Student: The target is the sulfur carrier protein ThiS from Anaerolineae: MSEESVTIILKDKSFPMHAGIPLHKALRILDLPANAHLALRDGQLITEDEMLRKGDRIELVAVISGG

The starting design is a nanobody: EVQLLESGGGLVQAGDSLRLSCAASGRTGSIIAMGWFRQAPGKEREFVAAIETIFGNTYYADSVKGRFTISRDNAKNTVYLQMNSLKPEDTAIYYCAAARYVTRSGNTDPEDYQYWGQGTQVTVSS

Structure prediction before any mutation:
């Protein structure tokens, strides 16, 4: 990682992203449905309005529905 | 719904240079990496080079380091492979590939790429 990098993780898939944008914009660029996942940073829930910071590892956890 | 089209292959002499192009079309906005793989007759497809679309980091197989350069033109959704100092062992079909995500294997594993071109032949004669 040589720049302002963030890693977004969904299961075994990693999506590199630059820092300095809100999570919802990153998810849109990566074509990941925001309403299908919860986002964790260091094990704590964050909202889609959170700005991504250098070195962040954001874990996306699928929202399980009974449907 | 991403289509990749390679061009620029051909027959050249050892020591020559050649530039391959790969144009991406369709839903290209979510592509996070593009790369080149090659397959010689009787061999498995092998990694050549890759570039990340977000950060521009580049990766090369050891066999091509210092001779090949991958680059990208975001305006045209096109990646290039500049191949200098070509050798007969570089003879292969070269495939362009694109990825939406990376697994733990990184950018060098063909299983990390979800879209593939048809390939372009490069033949290097002595």
């Amino acid at each position: 990682m040589s720049e302002e990098s963030v890693t977004i993780i969904l299961k075994d898939k990693s999506f590199p992203m630059h820092a300095g944008i809100p999570l919802h914009k990153a998810l849109r660029i990566l074509d990941l449905p925001a309403n299908a996942h919860l986002a964790l940073r260091d094990g704590q829930l964050i909202t889609e309005d959170e700005m991504l910071r250098k070195g962040d590892r954001i874990e996306l956890v699928a929202v399980i529905s009974g449907g | 719904e991403v289509q990749l089209l390679e061009s620029g292959g051909g027959l050249v002499q050892a020591g020559d240079s050649l530039r391959l192009s790969c144009a991406a079309s369709g839903r290209t906005g979510s592509i996070i990496a593009m790369g080149w793989f090659r397959q010689a007759p009787g061999k498995e497809r092998e990694f050549v080079a890759a570039i990340e679309t977000i950060f521009g980091n580049t990766y090369y197989a050891d066999s091509v380091k210092g001779r090949f350069t991958i680059s990208r033109d975001n305006a045209k959704n096109t990646v290039y492979l500049q191949m200098n100092s070509l050798k007969p062992e570089d003879t292969a079909i070269y495939y362009c590939a694109a990825a939406r995500y990376v697994t733990r294997s990184g950018n060098t594993d063909p299983e990390d790429y979800q879209y593939w071109g048809q390939g372009t032949q490069v033949t290097v004669s002595s």

How does it sit?

Tutor: Every structure and outcome here is a computational prediction, and none comes from an assay. Numbering runs sequentially along each chain, not by an antibody scheme.

In CDR1, Ser30 rests against target Leu30, in a helix, and Ile32 against target Pro16, in a strand. In CDR2, Ile54 meets target Met17 and His18, and Phe55 meets target Ser5 and His18. In CDR3, Arg100 hydrogen-bonds to the backbone of target Leu30 and Asp31, Tyr101 lies against target Lys13 and Phe15, and Val102 shares a backbone hydrogen bond with target Ser14. This design is our template, the one each trial modifies until a better one replaces it.

Student: What happens with I32V and Y101R?

Tutor: Predicted affinity falls sharply. The nanobody has no reliable placement, so its new contacts are unknown. Losing the aromatic ring beside target Phe15 and bringing positive charge near target Lys13 could both hurt, as could shortening binder Ile32.

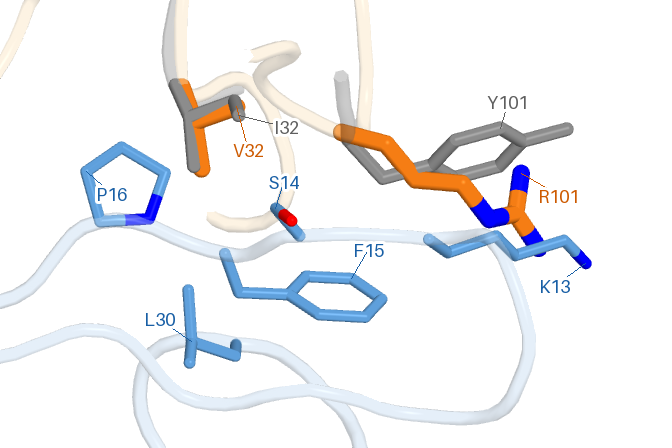
Y101R and I32V overlaid on the template's pose near target Lys13, Phe15 and Pro16, with old side chains gray, new ones orange and target residues blue. Throughout, dashed lines are the polar contacts of just the one model drawn; a bond that most other predictions lack is treated as absent in the text.

Student: What about R27K, I54V and F55Y?

Tutor: Predicted affinity is about unchanged, so the template stays. Binder Lys27 grazes target Asp31, and Val54 and Val102 gain contact with target Pro16. Tyr55 trades target His18 for Pro16 and hydrogen-bonds to the target's Met17 backbone. These additions bring no clear net benefit.

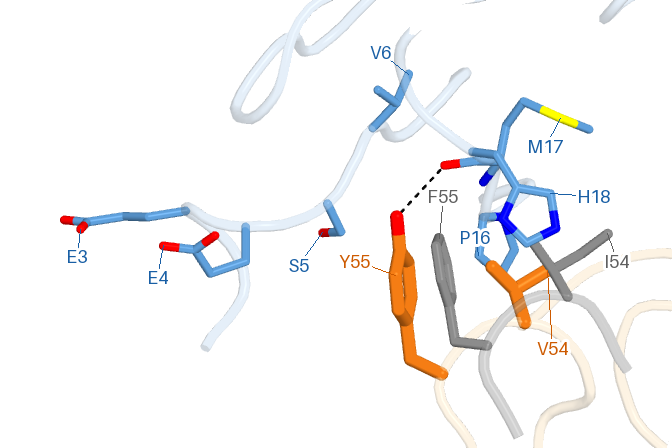
F55Y and I54V beside target Ser5, Pro16, Met17 and His18.

Student: And Y101W?

Tutor: It is computed to be neutral and is not kept. Tryptophan lies against target Lys13 and Phe15 as tyrosine does, suggesting room for a larger ring. Binder Phe55 also picks up target Ser2.

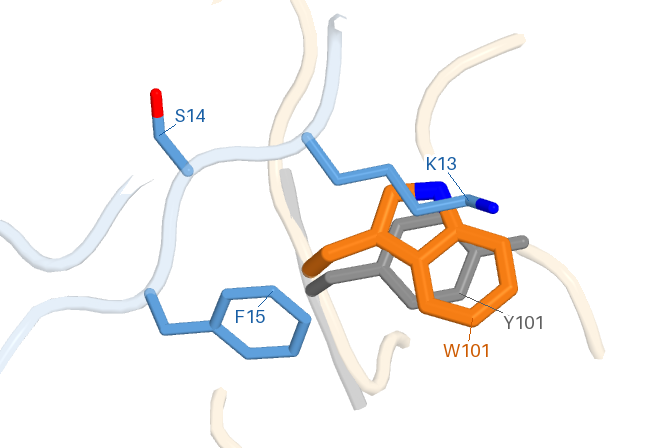
Y101W beside target Lys13, Ser14 and Phe15.

Student: How does Y101Q fare?

Tutor: The design is far less likely to bind, by the model, and loses its defined pose. This single substitution suggests that a flexible, polar amide cannot replace a ring against target Phe15 and the hydrocarbon stem of Lys13.

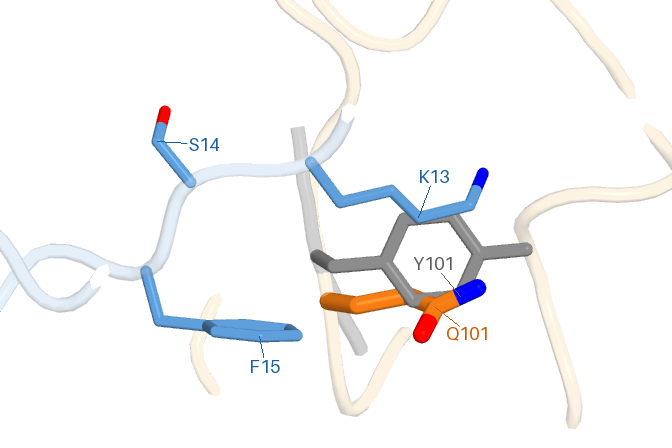
Y101Q beside target Lys13, Ser14 and Phe15.

Student: What does N57D do?

Tutor: Expected affinity holds level, and the template stays. Neither side chain steadily touches the target, which may explain the tolerance. Elsewhere, binder Ile32 gains target Leu30, while binder Glu52 and Ile54 reach target Pro16.

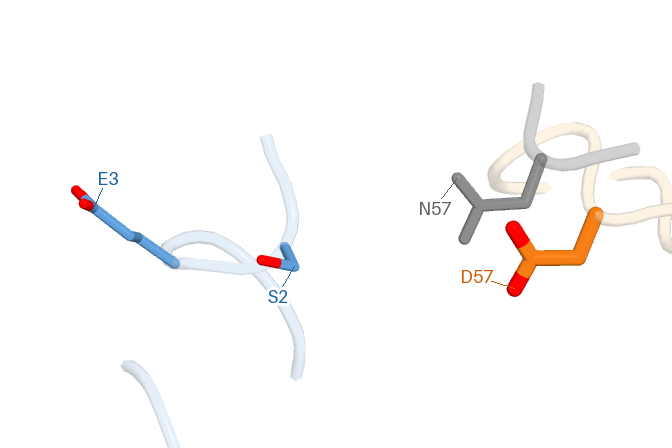
N57D with target Ser2 and Glu3.

Student: And G29Y, S30F and Y101D together?

Tutor: They are computed to be strongly unfavorable, leaving no dependable pose. Aspartate removes the ring beside target Phe15, while two bulky residues replace small ones near target Ile29 and Leu30. The lost ring could suffice, so crowding at the helix is only a possibility.

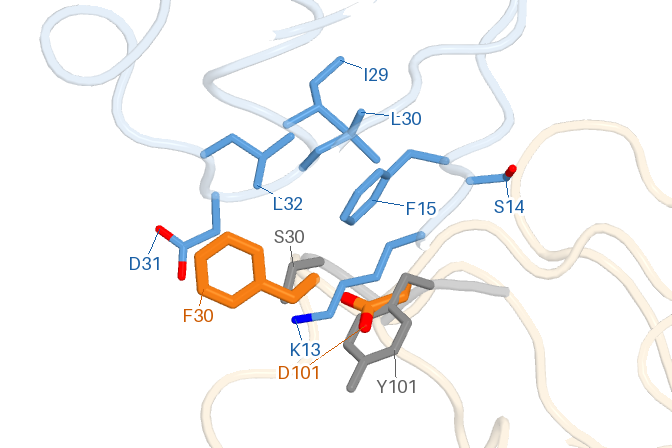
S30F and Y101D overlaid on the template's pose near target Lys13, Phe15 and Leu30.

Student: What about I54F, F55D and Y101V?

Tutor: Predicted affinity falls steeply, and the placement becomes uncertain. Valine is hydrophobic but probably too short to cover target Lys13 and Phe15. The CDR2 substitutions also alter bulk and charge beside target His18, so the causes cannot be separated.

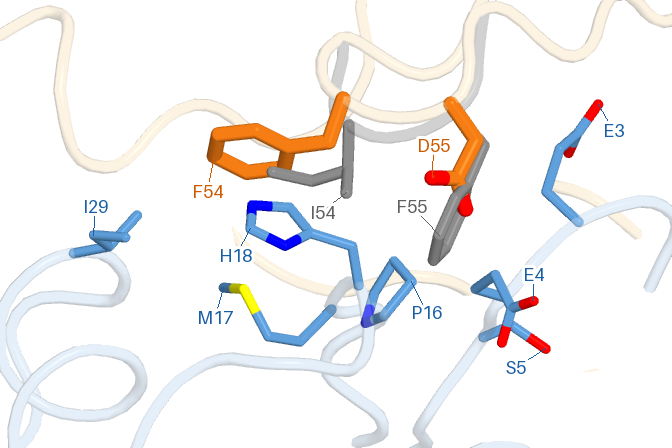
F55D and I54F overlaid on the template's pose near target Ser5, Met17 and His18.

Student: How do F55Y and V102I fare?

Tutor: They are expected to enhance affinity, and this becomes the template. Tyr55 keeps target Ser5, exchanges His18 for Pro16 and Met17, and hydrogen-bonds to the backbone of target Val6 and Met17. Its hydroxyl can both donate and accept such bonds. Ile102 retains the backbone bond to target Ser14 and, being larger than valine, adds packing against that residue and Pro16. Binder Ile54 also reaches target Pro16. Either substitution, or both, could account for the gain.

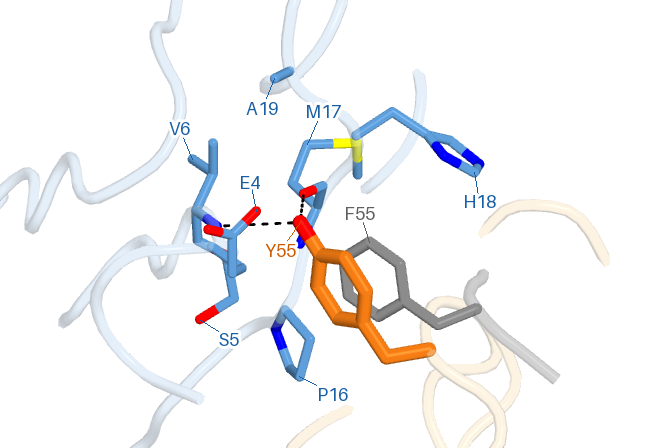
F55Y beside target Ser5, Val6, Pro16 and Met17.

Student: What does Y101W do on this template?

Tutor: Predicted affinity rises, and Trp101 is carried forward. Its partners remain target Lys13 and Phe15. The broader ring may cover them better, but the contacts do not explain why it helps here and is neutral in the starting design.

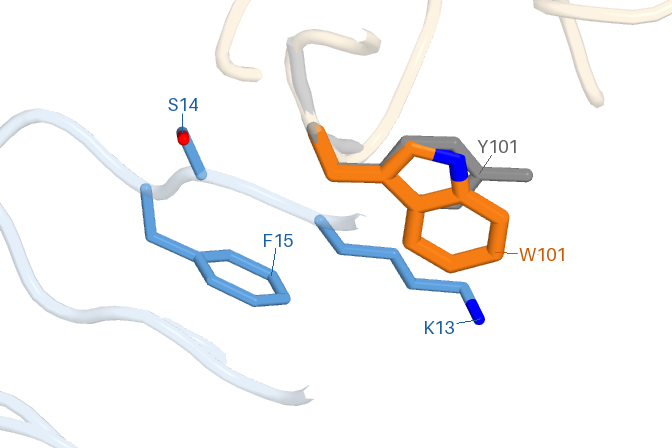
Y101W with target Lys13, Ser14 and Phe15.

Student: And S30N, Y55F and R104H?

Tutor: They are expected to reduce affinity greatly. Asn30 still meets target Leu30, and His104, like arginine, only brushes target Asp12. Phe55, however, loses the hydrogen bonds to target Val6 and Met17 along with the Met17 packing, and binder Ile54 loses target Pro16. The missing hydroxyl is the likeliest cause, though the trial does not isolate it.

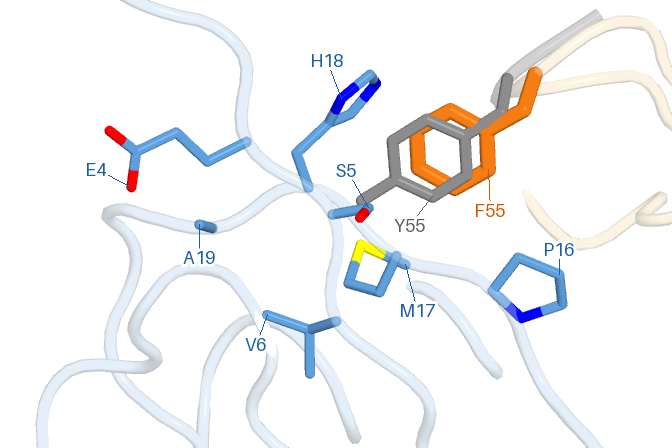
Y55F beside target Ser5, Val6, Pro16 and Met17.

Student: What about R27K, A33V and I54V?

Tutor: The design is more likely to bind, by the model, and all three enter the template. Where Arg27 only grazes target Asp31, Lys27 settles against it and forms a salt bridge. Val54 keeps isoleucine's partners, target Pro16, Met17 and His18, and binder position 33 has no steady contact either way. The charge pairing is a plausible reason, but R27K and I54V also appear in an earlier neutral trial, so context or Val33 may matter.

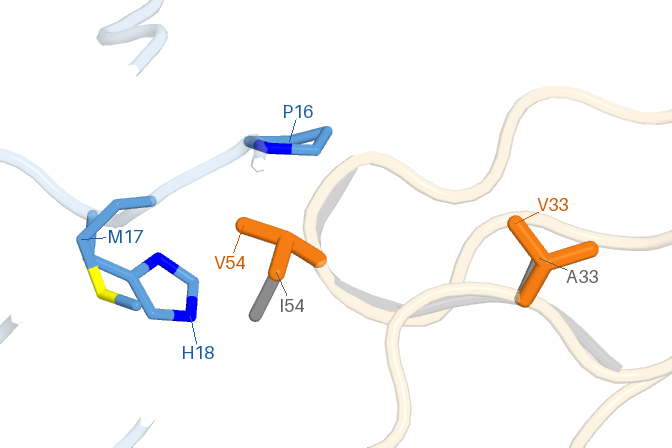
I54V and A33V with target Pro16, Met17 and His18.

Student: What happens with E52Q, Y55F and R100Y?

Tutor: The combination is computed to be highly unfavorable, with no trustworthy pose. It removes both the binder's Tyr55 hydroxyl and the arginine that bonds to the backbone of target Leu30 and Asp31, so lost hydrogen bonds may be responsible. Binder Glu52 only skims target Pro16 in the template, and its share is unclear.

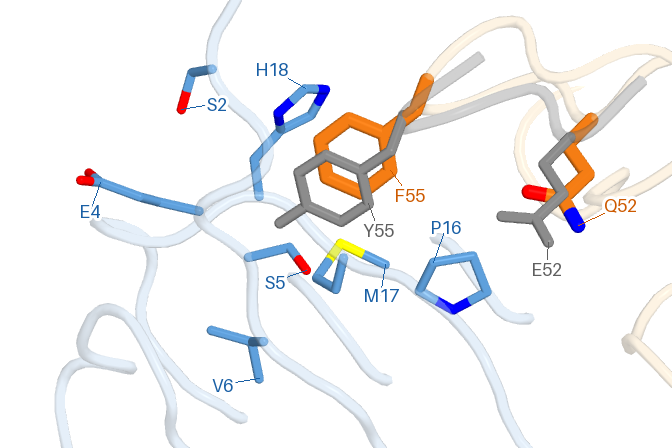
Y55F and E52Q with target Val6, Pro16 and Met17.

Student: And N57D with R104K?

Tutor: Predicted affinity barely moves, so neither is kept. Asp57 brushes target Met1, Lys104 meets target Asp12 more fully than arginine does, and binder Glu52 settles against target Pro16. These contacts seem to add little.

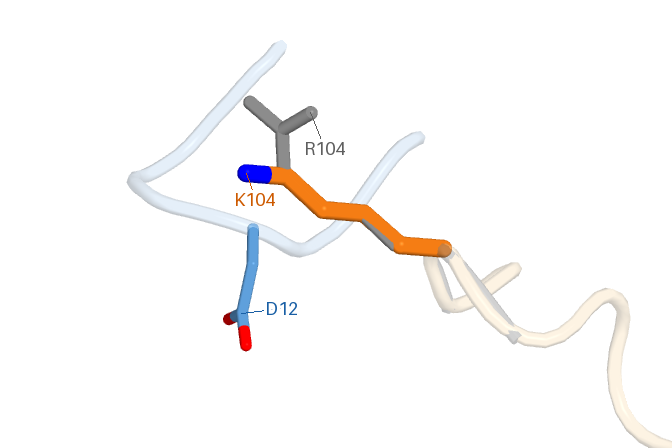
R104K beside target Asp12.

Student: How about K27E, G29L and I102F?

Tutor: The design is much less likely to bind, by the model, and cannot be placed reliably. Glutamate puts a like charge where the salt bridge to target Asp31 forms. Leucine adds bulk near target Ile29, and phenylalanine may be too large beside target Ser14 and Pro16. Any of these could contribute.

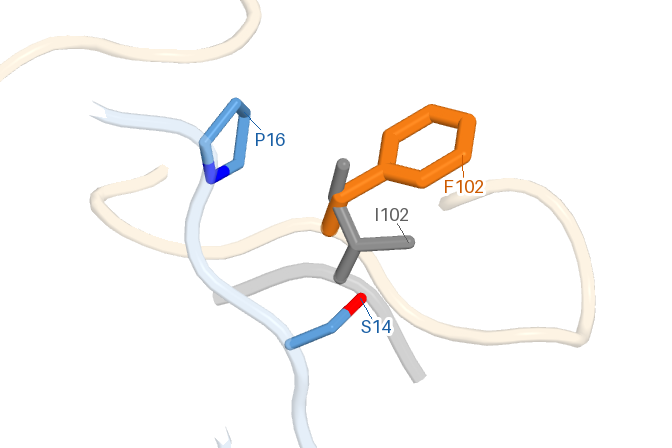
I102F beside target Ser14 and Pro16.

Student: What do S30P, R100F and W101N do?

Tutor: Predicted affinity falls a long way, and no clear pose emerges. Asparagine removes the ring against target Lys13 and Phe15, echoing Y101Q. Phenylalanine lacks arginine's hydrogen-bonding groups, and proline may distort CDR1 beside target Leu30.

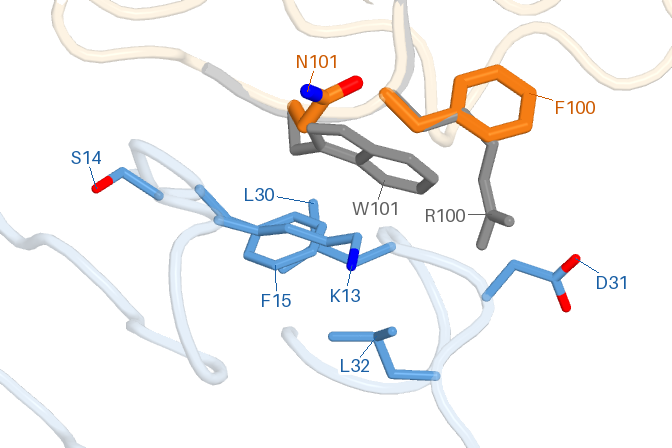
W101N and R100F overlaid on the template's pose near target Lys13, Phe15, Leu30 and Asp31.

Student: And I32L?

Tutor: It is expected to reduce affinity severely. The template's Ile32 touches both target Pro16 and Leu30, whereas the leucine variant has no convincing placement. The two side chains match in size but branch differently, which suggests that shape matters here, either for fit or for supporting the loop.

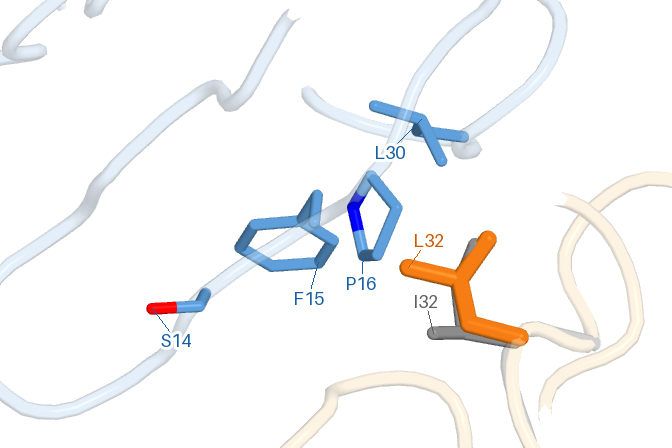
I32L overlaid on the template's pose near target Pro16 and Leu30.

Student: Which design is best overall?

Tutor: The one carrying R27K, A33V, I54V, F55Y, Y101W and V102I. Its predicted affinity is far above the starting design's, though confidence in its interface is moderate. Its sequence is: EVQLLESGGGLVQAGDSLRLSCAASGKTGSIIVMGWFRQAPGKEREFVAAIETVYGNTYYADSVKGRFTISRDNAKNTVYLQMNSLKPEDTAIYYCAAARWITRSGNTDPEDYQYWGQGTQVTVSS

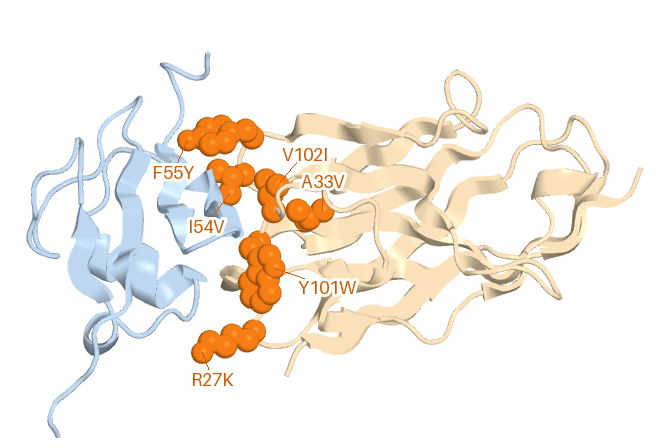
The final complex, with the target pale blue, the binder pale orange and side chains that differ from the start as orange spheres.

Student: So what does this target want from a binder?

Tutor: The predictions favor covering the target strand from Lys13 to Met17 with hydrophobic side chains, secured by hydrogen bonds to the target's backbone. Single substitutions give the clearest lessons: an aromatic ring at binder position 101 against target Lys13 and Phe15, preferably tryptophan in the improved design, and isoleucine at binder position 32 against target Pro16 and Leu30.

Combined substitutions less directly support binder Tyr55 bonding to target Val6 and Met17, valine or isoleucine at binder positions 54 and 102 around target Pro16, binder Arg100 bonding to target Leu30 and Asp31, and binder Lys27 pairing with target Asp31.

On the binder, the predictions disfavor nonaromatic residues at 101 and leucine at 32. More tentatively, they argue against removing the hydroxyl at 55, putting a ring at 100 or 102, adding bulk at 29, or placing negative charge at 27.